The target is a chorismate mutase domain-containing protein from Agaricomycetidae.

Target sequence: MAGFLVALRIIGLVPTIQFANGTTCCSSLDEIRVQLDIVDTQLLQLLSTRASYVREATRSKATVSDVNVPSRNEQVIQGAVDNAPSVHLPQIVAKTVYEGIINSSAILEECIVIQKAYAGNHQPV

Starting binder: SRERLNNMWRDVSRLFRRMRAAGMVTPRHIRRFRRIERMFRSGRASDSEKRRAVLALPRRLARIFGL

This is the structural model for those sequences.
Amino acid sequence: MAGFLVALRIIGLVPTIQFANGTTCCSSLDEIRVQLDIVDTQLLQLLSTRASYVREATRSKATVSDVNVPSRNEQVIQGAVDNAPSVHLPQIVAKTVYEGIINSSAILEECIVIQKAYAGNHQPV
Amino acid sequence: SRERLNNMWRDVSRLFRRMRAAGMVTPRHIRRFRRIERMFRSGRASDSEKRRAVLALPRRLARIFGL
Repeated sequence: MAGFLVALRIIGLVPTIQFANGTTCCSSLDEIRVQLDIVDTQLLQLLSTRASYVREATRSKATVSDVNVPSRNEQVIQGAVDNAPSVHLPQIVAKTVYEGIINSSAILEECIVIQKAYAGNHQPV
Repeated sequence: SRERLNNMWRDVSRLFRRMRAAGMVTPRHIRRFRRIERMFRSGRASDSEKRRAVLALPRRLARIFGL
């Protein structure tokens, strides 16, 4: 923790782009790409976890109309936009990414709910 | 019932169009969807044939998600 804060104090001498924790990196594009690969792996894991909760939510949804709740979708997207500055994320990035997350999650839920609602007599008590 | 079949087709059609707009479908998926549209438009297929075809489409598309 302490070494992390010391690194933050050097950032005023580096490029205009700042990381969320105030550090800068990297002597080459190749080094940047290595860090992006690590971040992208972590992002996939978070998206996988999120998709798991989205799948669990379908257990409470009987019809396709239960999936598409525009007011909730707006709330989630706006929440991400409002919180983006606190983690040094441009709000346009938060908006466009969360629009994609919400749209793809709705598609996933609709797939599951349609199969559940219409697959004959198979499904649980 | 015929109403339930039509509701199912409406829901599957909307899902397919949404996936196509998101760039998630292949030409093979589009050909399958068009065949099912023709089954509903022509009236030649039985309700049982229509139901089987419509239910198979979301399962094939779900493979894109690894479900």

Every target–binder complex here is a computed model, and the binding outcomes drawn from these models are predictions, not measurements.

Step 1. How does the starting binder, which serves as the template, respond to Arg18Asn, Arg20Gln and Arg28Asp?

Result: The step is computed to be neutral, so the template stays. In the binder's first helix, Arg18 hydrogen-bonds to target Asn68 and Asn103 and forms a salt bridge with Glu110. The shorter, uncharged Asn18 gives these up, but still rests against target Ile107 and hydrogen-bonds to Glu110, which may compensate. Binder positions 20 and 28 make no lasting contact before or after.

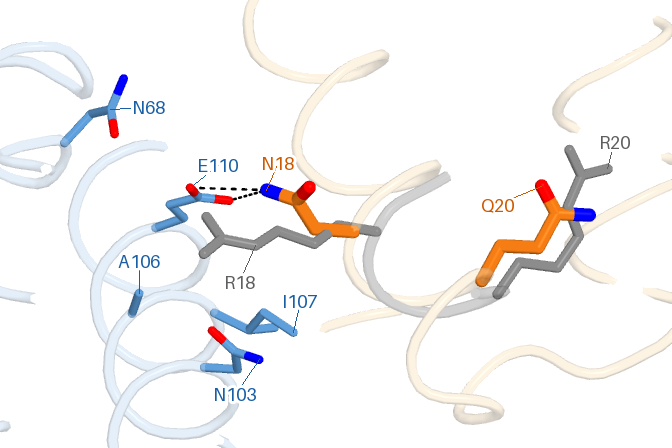
Arg18Asn and Arg20Gln, with old side chains gray, new ones orange, and target residues including Asn103, Ile107 and Glu110 blue. Each close-up shows one of several predicted models, with close polar atoms joined by dashes; the description keeps to bonds found in a majority of the models.

Step 2. What follows from Met8Ala, Met19Phe and Ile64Val?

Result: These mutations are computed to be favorable and enter the template. In the first helix, Ala8 keeps methionine's contact with target Tyr118, and Phe19 keeps the one with target Ile107. Binder position 64 stays off the interface. Binder Leu67 gains target Cys111, while binder Phe65 leaves target Ile107 and Leu108, and binder Leu55 leaves target Ala119. A rigid aromatic ring may suit the nonpolar Ile107, but no single mutation can be credited.

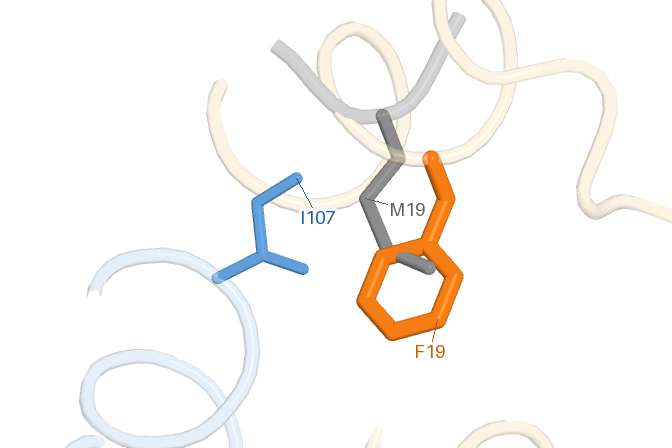
Met19Phe with target Ile107.

Step 3. How do Ala8Gly, Arg14Lys and Leu55His fare?

Result: They are computed to be strongly unfavorable, and the binder cannot be placed reliably. In the template, Ala8 and the third helix's Leu55 both lie against target Tyr118, while Arg14 only grazes target Val64 and Glu110. Glycine may loosen the helix, and polar histidine may cover the tyrosine ring less well than leucine.

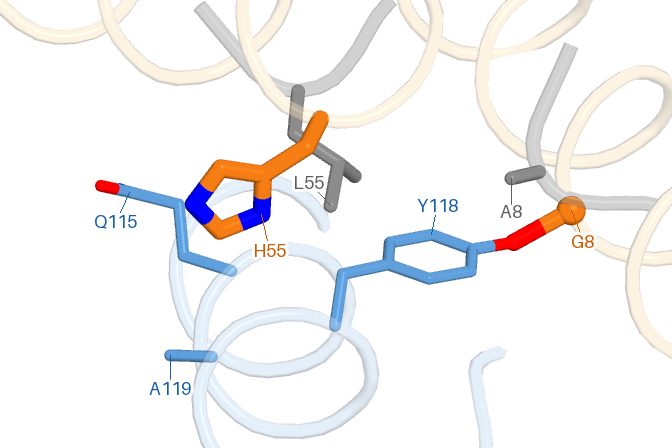
Leu55His and Ala8Gly with target Gln115, Tyr118 and Ala119.

Step 4. What happens with Ala8Trp, Asp11Tyr and Phe19Ile?

Result: This set is computed to be highly unfavorable, leaving no trustworthy model of the complex. The template's Asp11, in the first helix, sits against target Val64, Ile114 and Tyr118 and hydrogen-bonds to that tyrosine. Large rings at binder positions 8 and 11 may crowd this site, while Ile19 removes the ring facing target Ile107.

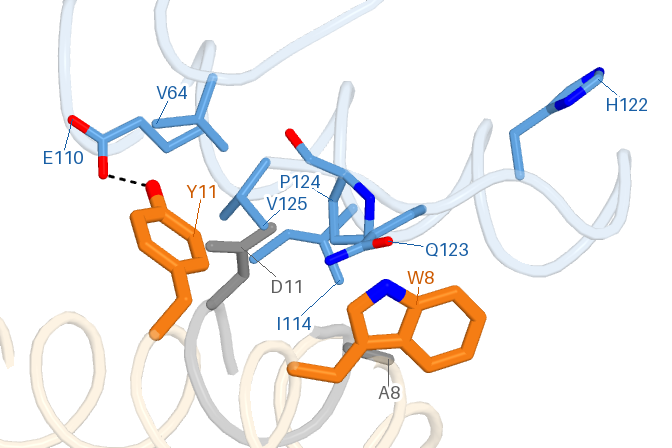
Asp11Tyr and Ala8Trp with target Val64, Glu110 and Ile114.

Step 5. What is the effect of Arg18Ser, Phe19His and Gly66Ser?

Result: The effect is computed to be strongly unfavorable. Binder Ser18 and His19 still meet target Ile107, but the salt bridge to Glu110 is gone. Ser66, in the binder's terminal loop, brushes target Arg55 as glycine does. Since step 1 tolerates losing the bridge, the cost may come from having no polar bond to Glu110 at this position, or from setting histidine against a nonpolar surface.

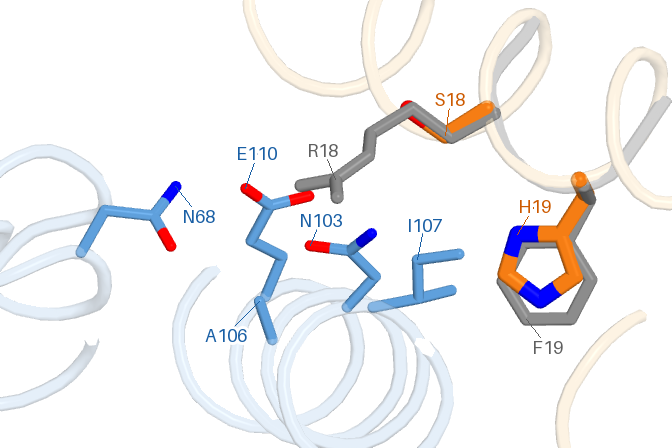
Arg18Ser and Phe19His with target Asn103, Ile107 and Glu110.

Step 6. How do Arg4Gln, Val12Met and Arg51Lys compare with the template?

Result: The variant is computed to be far less favorable, and its placement is uncertain. Template residues Arg4 and Arg51 hydrogen-bond to the target backbone at Ala117 and Tyr118, respectively, and shorter replacements may not reach. Binder Val12 only skims target Ile114, where a longer methionine might not fit.

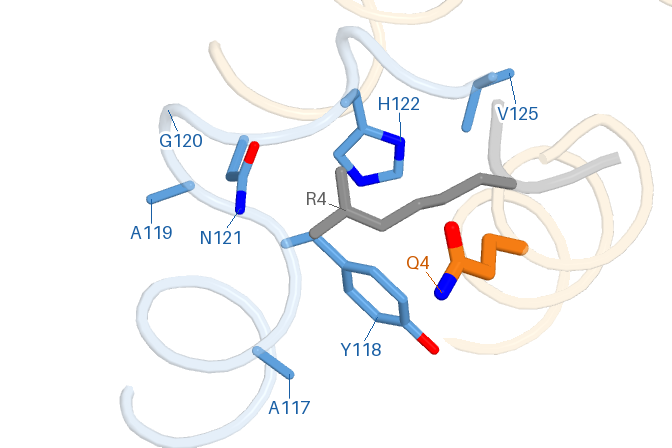
Arg4Gln with target Ala117, Tyr118 and their neighbors.

Step 7. What comes of Ala8Val, Arg59Ser and Leu67Ile?

Result: The combination is computed to be unfavorable. In the binder's third helix, Arg59 lies along target Gln115, which the short Ser59 scarcely reaches. Yet binder Val8 retains target Tyr118, binder Ile67 adds target Ile112 to Leu108 and Cys111, and binder Phe19 gains Cys111 too. The contacts do not clearly explain the decline.

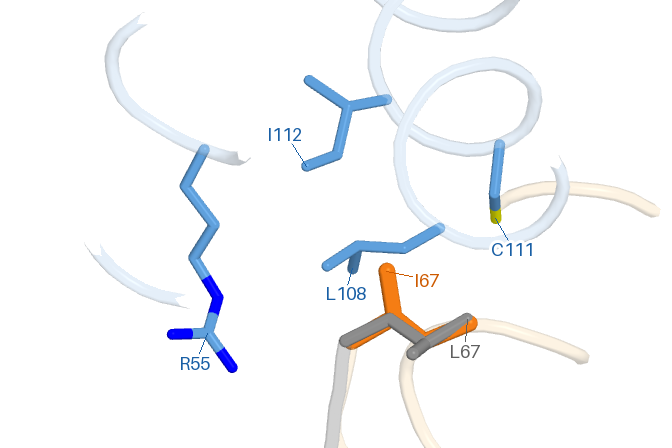
Leu67Ile with target Leu108, Cys111 and Ile112.

Step 8. What if the binder carries Arg4Ile, Asp11Lys and Leu15Val?

Result: These changes are computed to be very unfavorable, with no dependable binding arrangement. The template's Leu15, in the first helix, nestles against target Glu110, Cys111 and Ile114, a space valine may underfill. Lys11 reverses the charge that meets target Tyr118, and the Ile4 side chain cannot hydrogen-bond to the target backbone.

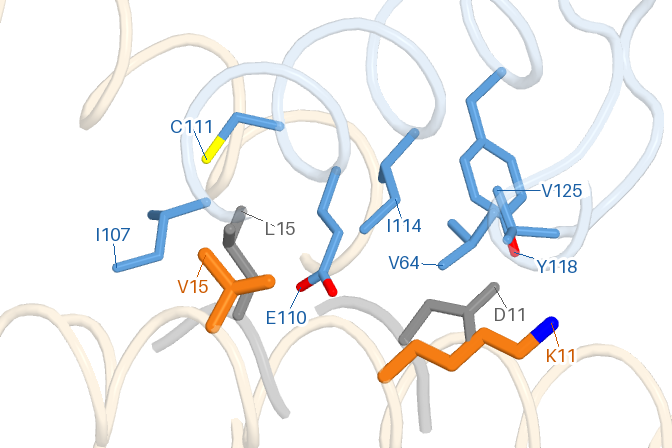
Asp11Lys and Leu15Val with target Cys111, Ile114 and Tyr118.

Step 9. How does the design respond to Asn7Trp, Arg14Phe and Arg51Gln?

Result: The step is computed to be favorable, and all three mutations join the template. Where Arg14 makes only glancing contact, the first helix's Phe14 settles against target Val64 and Glu110. Binder Trp7 touches target Tyr118 less than asparagine does, and binder Gln51 trades the backbone bond to Tyr118 for faint contact with target Gln123 and Pro124. Elsewhere in the binder, Arg18 hydrogen-bonds to target Asn103 and leans on Glu110, Phe19 gains target Cys111, and Asp11 loses target Val64. Burial of the Phe14 ring is a plausible cause, though it is not tested alone.

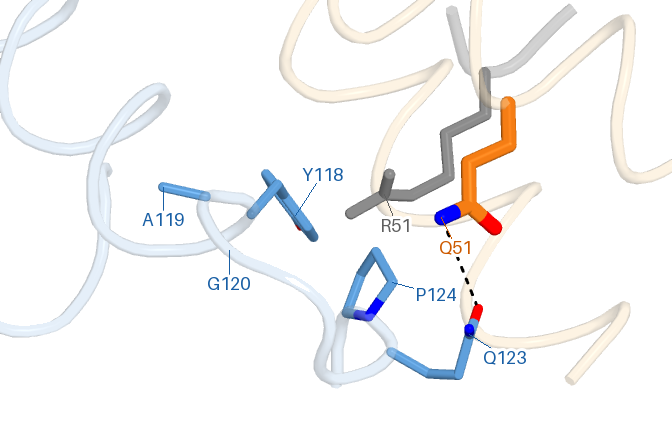
Arg51Gln with target Tyr118, Gln123 and Pro124.

Step 10. What do Ala8Met, Arg20Val and Gln51Arg do?

Result: Together they are computed to be neutral, and the template is unchanged. Binder Met8 meets target Tyr118 as alanine does, suggesting that this position need not be tiny. Binder Val20 remains away from the interface, and Arg51 only brushes target Asn121. Binder Arg18 lies less closely against target Glu110.

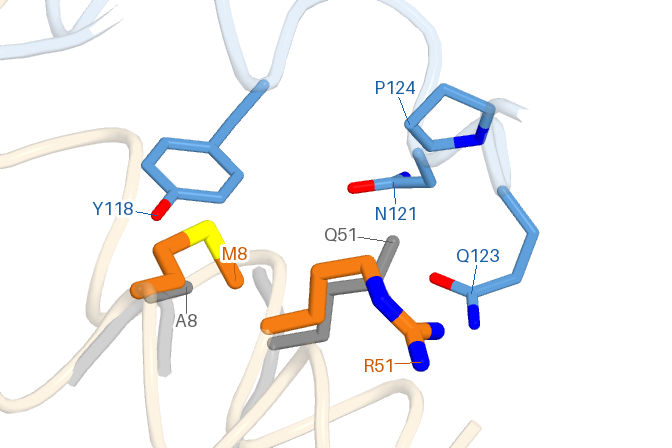
Gln51Arg and Ala8Met with target Tyr118, Asn121 and Gln123.

Step 11. How do Arg18Tyr, Leu55Asp and Leu67Tyr fare?

Result: They are computed to be strongly unfavorable, and no reliable complex emerges. Tyr18 cannot reproduce arginine's salt bridge with target Glu110. Asp55 puts a charge where leucine covers target Tyr118, and Tyr67 may be too bulky for the binder loop's seat on target Leu108 and Cys111.

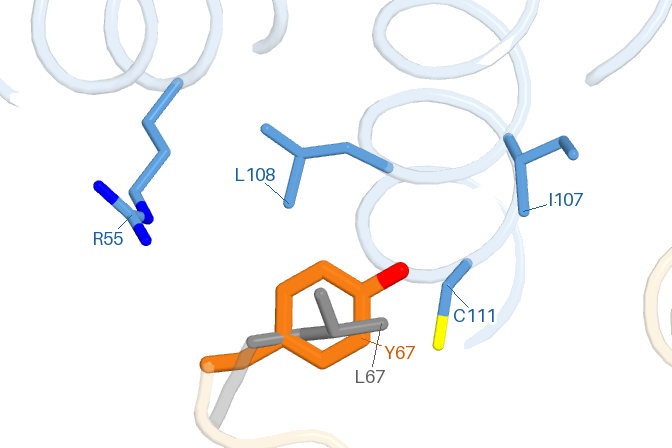
Leu67Tyr laid onto the template's pose, with target Arg55, Leu108 and Cys111.

Step 12. What follows from Arg4Gln, Asp11Trp and Phe14Leu?

Result: The outcome is computed to be highly unfavorable, with the binder's position unresolved. Trp11 replaces the small acidic partner of target Tyr118 with a ring that may not fit. Leu14 may cover target Val64 and Glu110 less fully than phenylalanine, and Gln4 may lose the contact Arg4 now makes with target Val125.

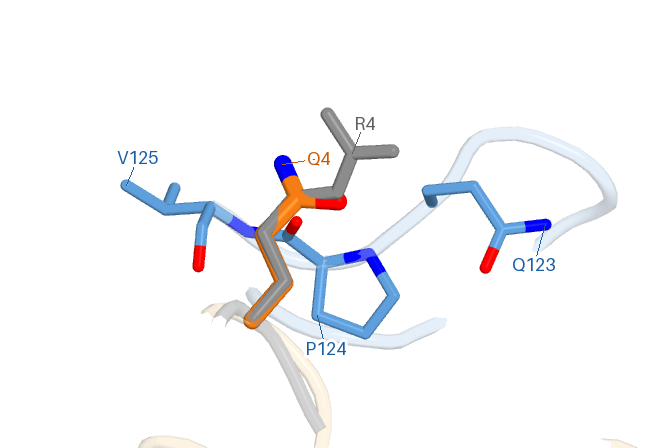
Arg4Gln laid onto the template's pose, with target Gln123, Pro124 and Val125.

Step 13. What happens with Ala8Lys, Leu15Met and Arg59Gln?

Result: This trio is computed to be very unfavorable and yields no convincing pose. Lys8 brings a long, charged chain to the spot facing target Tyr118. Met15 stays nonpolar but may fit target Cys111 and Ile114 less well than branched leucine. The template's Arg59 now hardly touches target Gln115, so its replacement is a less obvious cause.

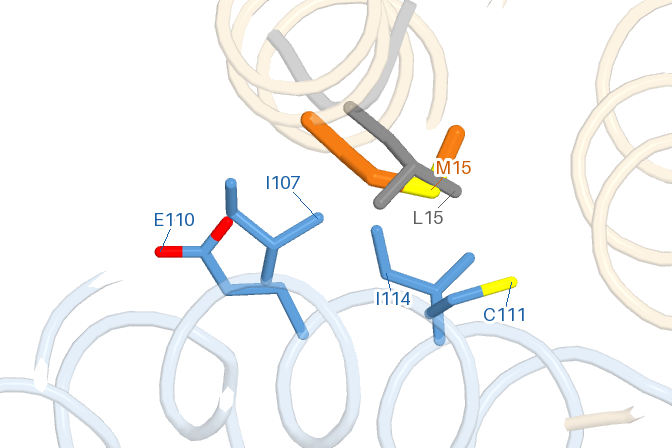
Leu15Met with target Glu110, Cys111 and Ile114.

Step 14. What is the effect of Asp11Asn, Arg18His and Leu67Tyr?

Result: The mutations are computed to be strongly unfavorable, leaving the new contacts uncertain. Asn11 keeps aspartate's size without its charge, perhaps weakening the hydrogen bond to target Tyr118. His18 is short and mostly neutral, so it probably cannot span target Asn103 and Glu110. Tyr67 again enlarges the residue facing target Leu108.

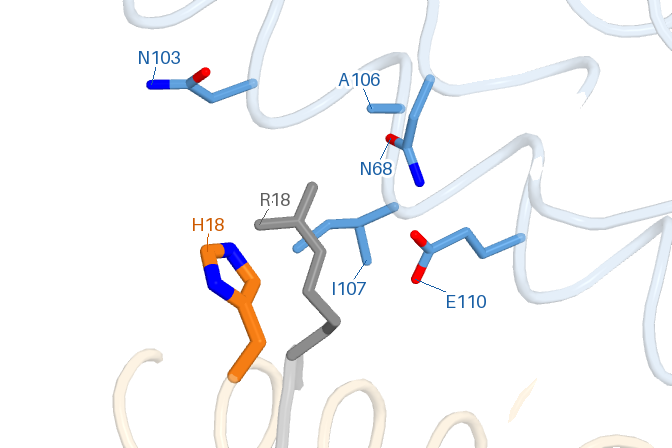
Arg18His with target Asn103, Ile107 and Glu110.

Step 15. What comes of Arg4Tyr, Ala8Ser and Phe14Val?

Result: The variant is computed to be far less favorable than the template. Binder Tyr4 exchanges target Val125 for Tyr118 and the stretch from Asn121 to Pro124, adding a hydrogen bond to the Tyr118 backbone. Binder Ser8 retains Tyr118. Val14, however, loses target Val64 and Glu110, although binder Asp11 regains Val64. The new contacts may not make up for removing the Phe14 ring or for serine's weaker helix preference.

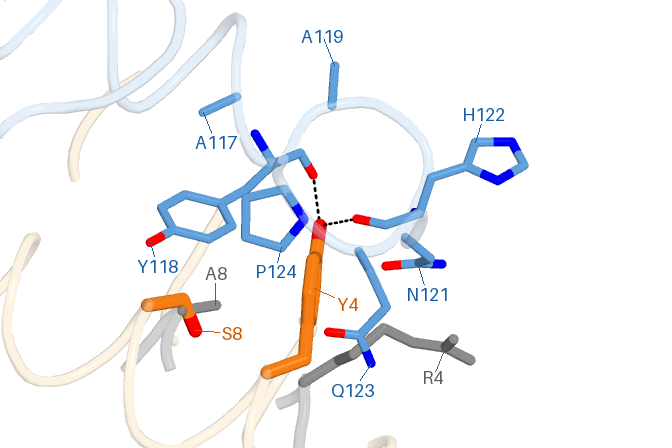
Arg4Tyr and Ala8Ser with target Tyr118 and Asn121 through Pro124.

Step 16. What if the binder carries Arg4Gln, Leu15His and Arg18His?

Result: The step is computed to be highly unfavorable, without a credible placement. His15 brings a polar ring to the nonpolar patch at target Cys111 and Ile114, where burial is probably costly. The other mutations remove the arginines that meet target Val125 and Glu110.

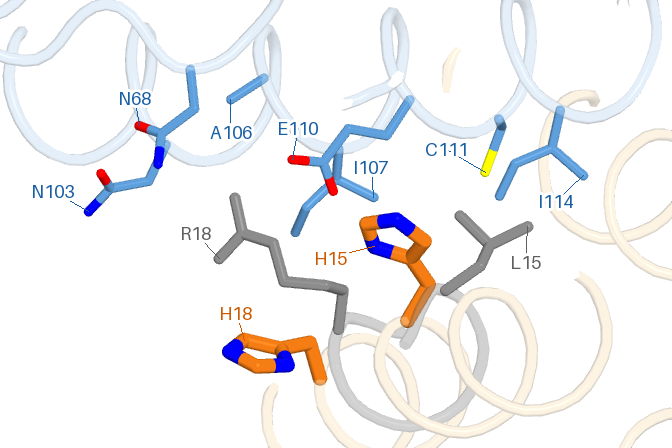
Leu15His and Arg18His with target Ile107, Glu110, Cys111 and Ile114.

Step 17. How do Ala8Leu, Gln51Val and Leu67Trp compare with the template?

Result: They are computed to be much less favorable. Binder Trp67 keeps target Leu108 and reaches Arg55 and Ile112, but leaves Cys111. Binder Leu8 retains target Tyr118, while Val51 makes no lasting contact. Along the first helix, Asp11 no longer lies against Tyr118, Phe14 loses target Val64, and Arg18 shifts its hydrogen bond to the backbone of target Asn103. The added bulk may nudge this helix out of place.

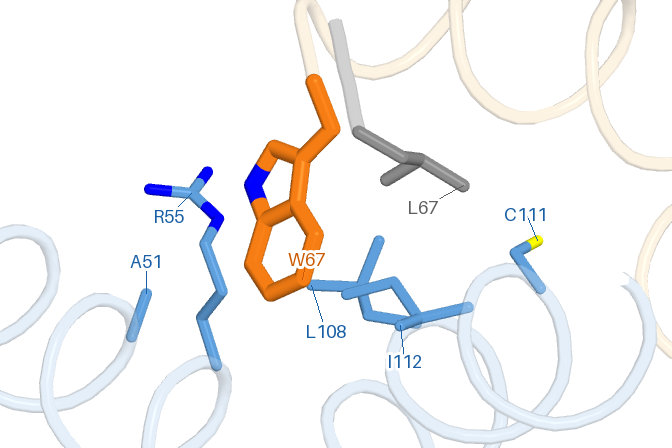
Leu67Trp with target Arg55, Leu108, Cys111 and Ile112.

Step 18. What do Arg18Leu, Phe19Glu and Arg59Gln do?

Result: The set is computed to be strongly unfavorable, and the modeled pose is unreliable. Leu18 can form neither of arginine's polar links to target Asn103 and Glu110. Glu19 puts a charge where phenylalanine covers target Ile107 and Cys111, probably a poor match. Binder position 59 has little contact to lose.

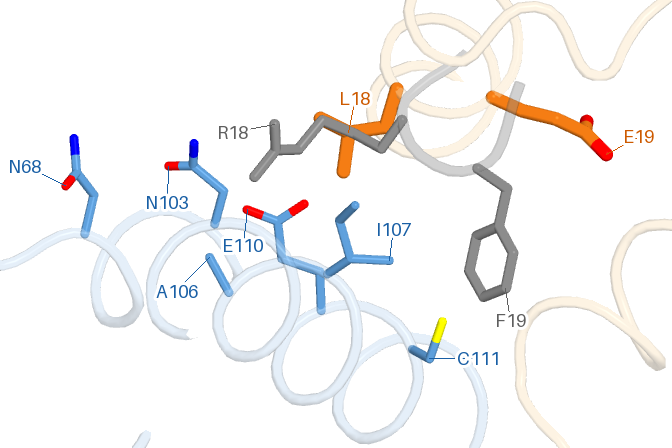
Arg18Leu and Phe19Glu with target Asn103, Ile107, Glu110 and Cys111.

The best design is the template from step 9, carrying Asn7Trp, Met8Ala, Arg14Phe, Met19Phe, Arg51Gln and Ile64Val. It is computed to be far more favorable than the start, and its interface is predicted with confidence.

Final binder: SRERLNWAWRDVSFLFRRFRAAGMVTPRHIRRFRRIERMFRSGRASDSEKQRAVLALPRRLARVFGL

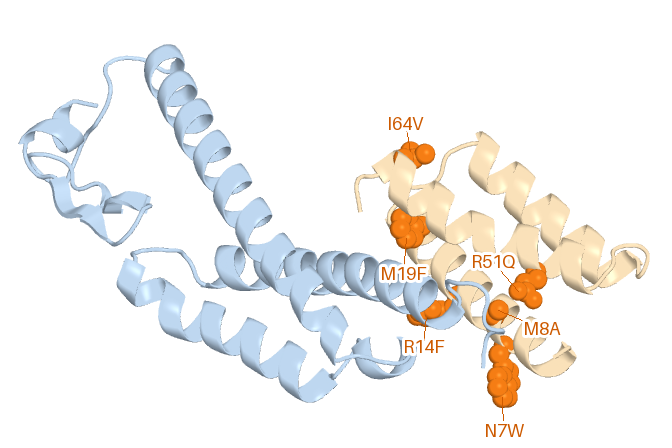
The final complex, with the target pale blue, the binder pale orange, and side chains that differ from the start as orange spheres.

The predictions favor a binder whose first helix follows the target helix from Asn103 to Tyr118, although grouped mutations make each position's role an inference. The preferred polar residues are Asp11, hydrogen-bonded to target Tyr118, and Arg18, paired with target Asn103 and Glu110, with Asn18 tolerated in the starting design. Around them, the models favor nonpolar cover: Phe14 on target Val64, Leu15 on target Cys111 and Ile114, and Phe19 on target Ile107. Alanine or methionine at binder position 8 joins Leu55 against target Tyr118, while binder Leu67 covers target Leu108 and Cys111.

The predictions disfavor combinations that replace binder Asp11 or Leu15, shrink Phe14, put polar side chains at 19 or 55, or place a large ring at 67. Every set that replaces Arg4 also fares poorly. Extra contacts at the rim bring no predicted gain when central ones are lost.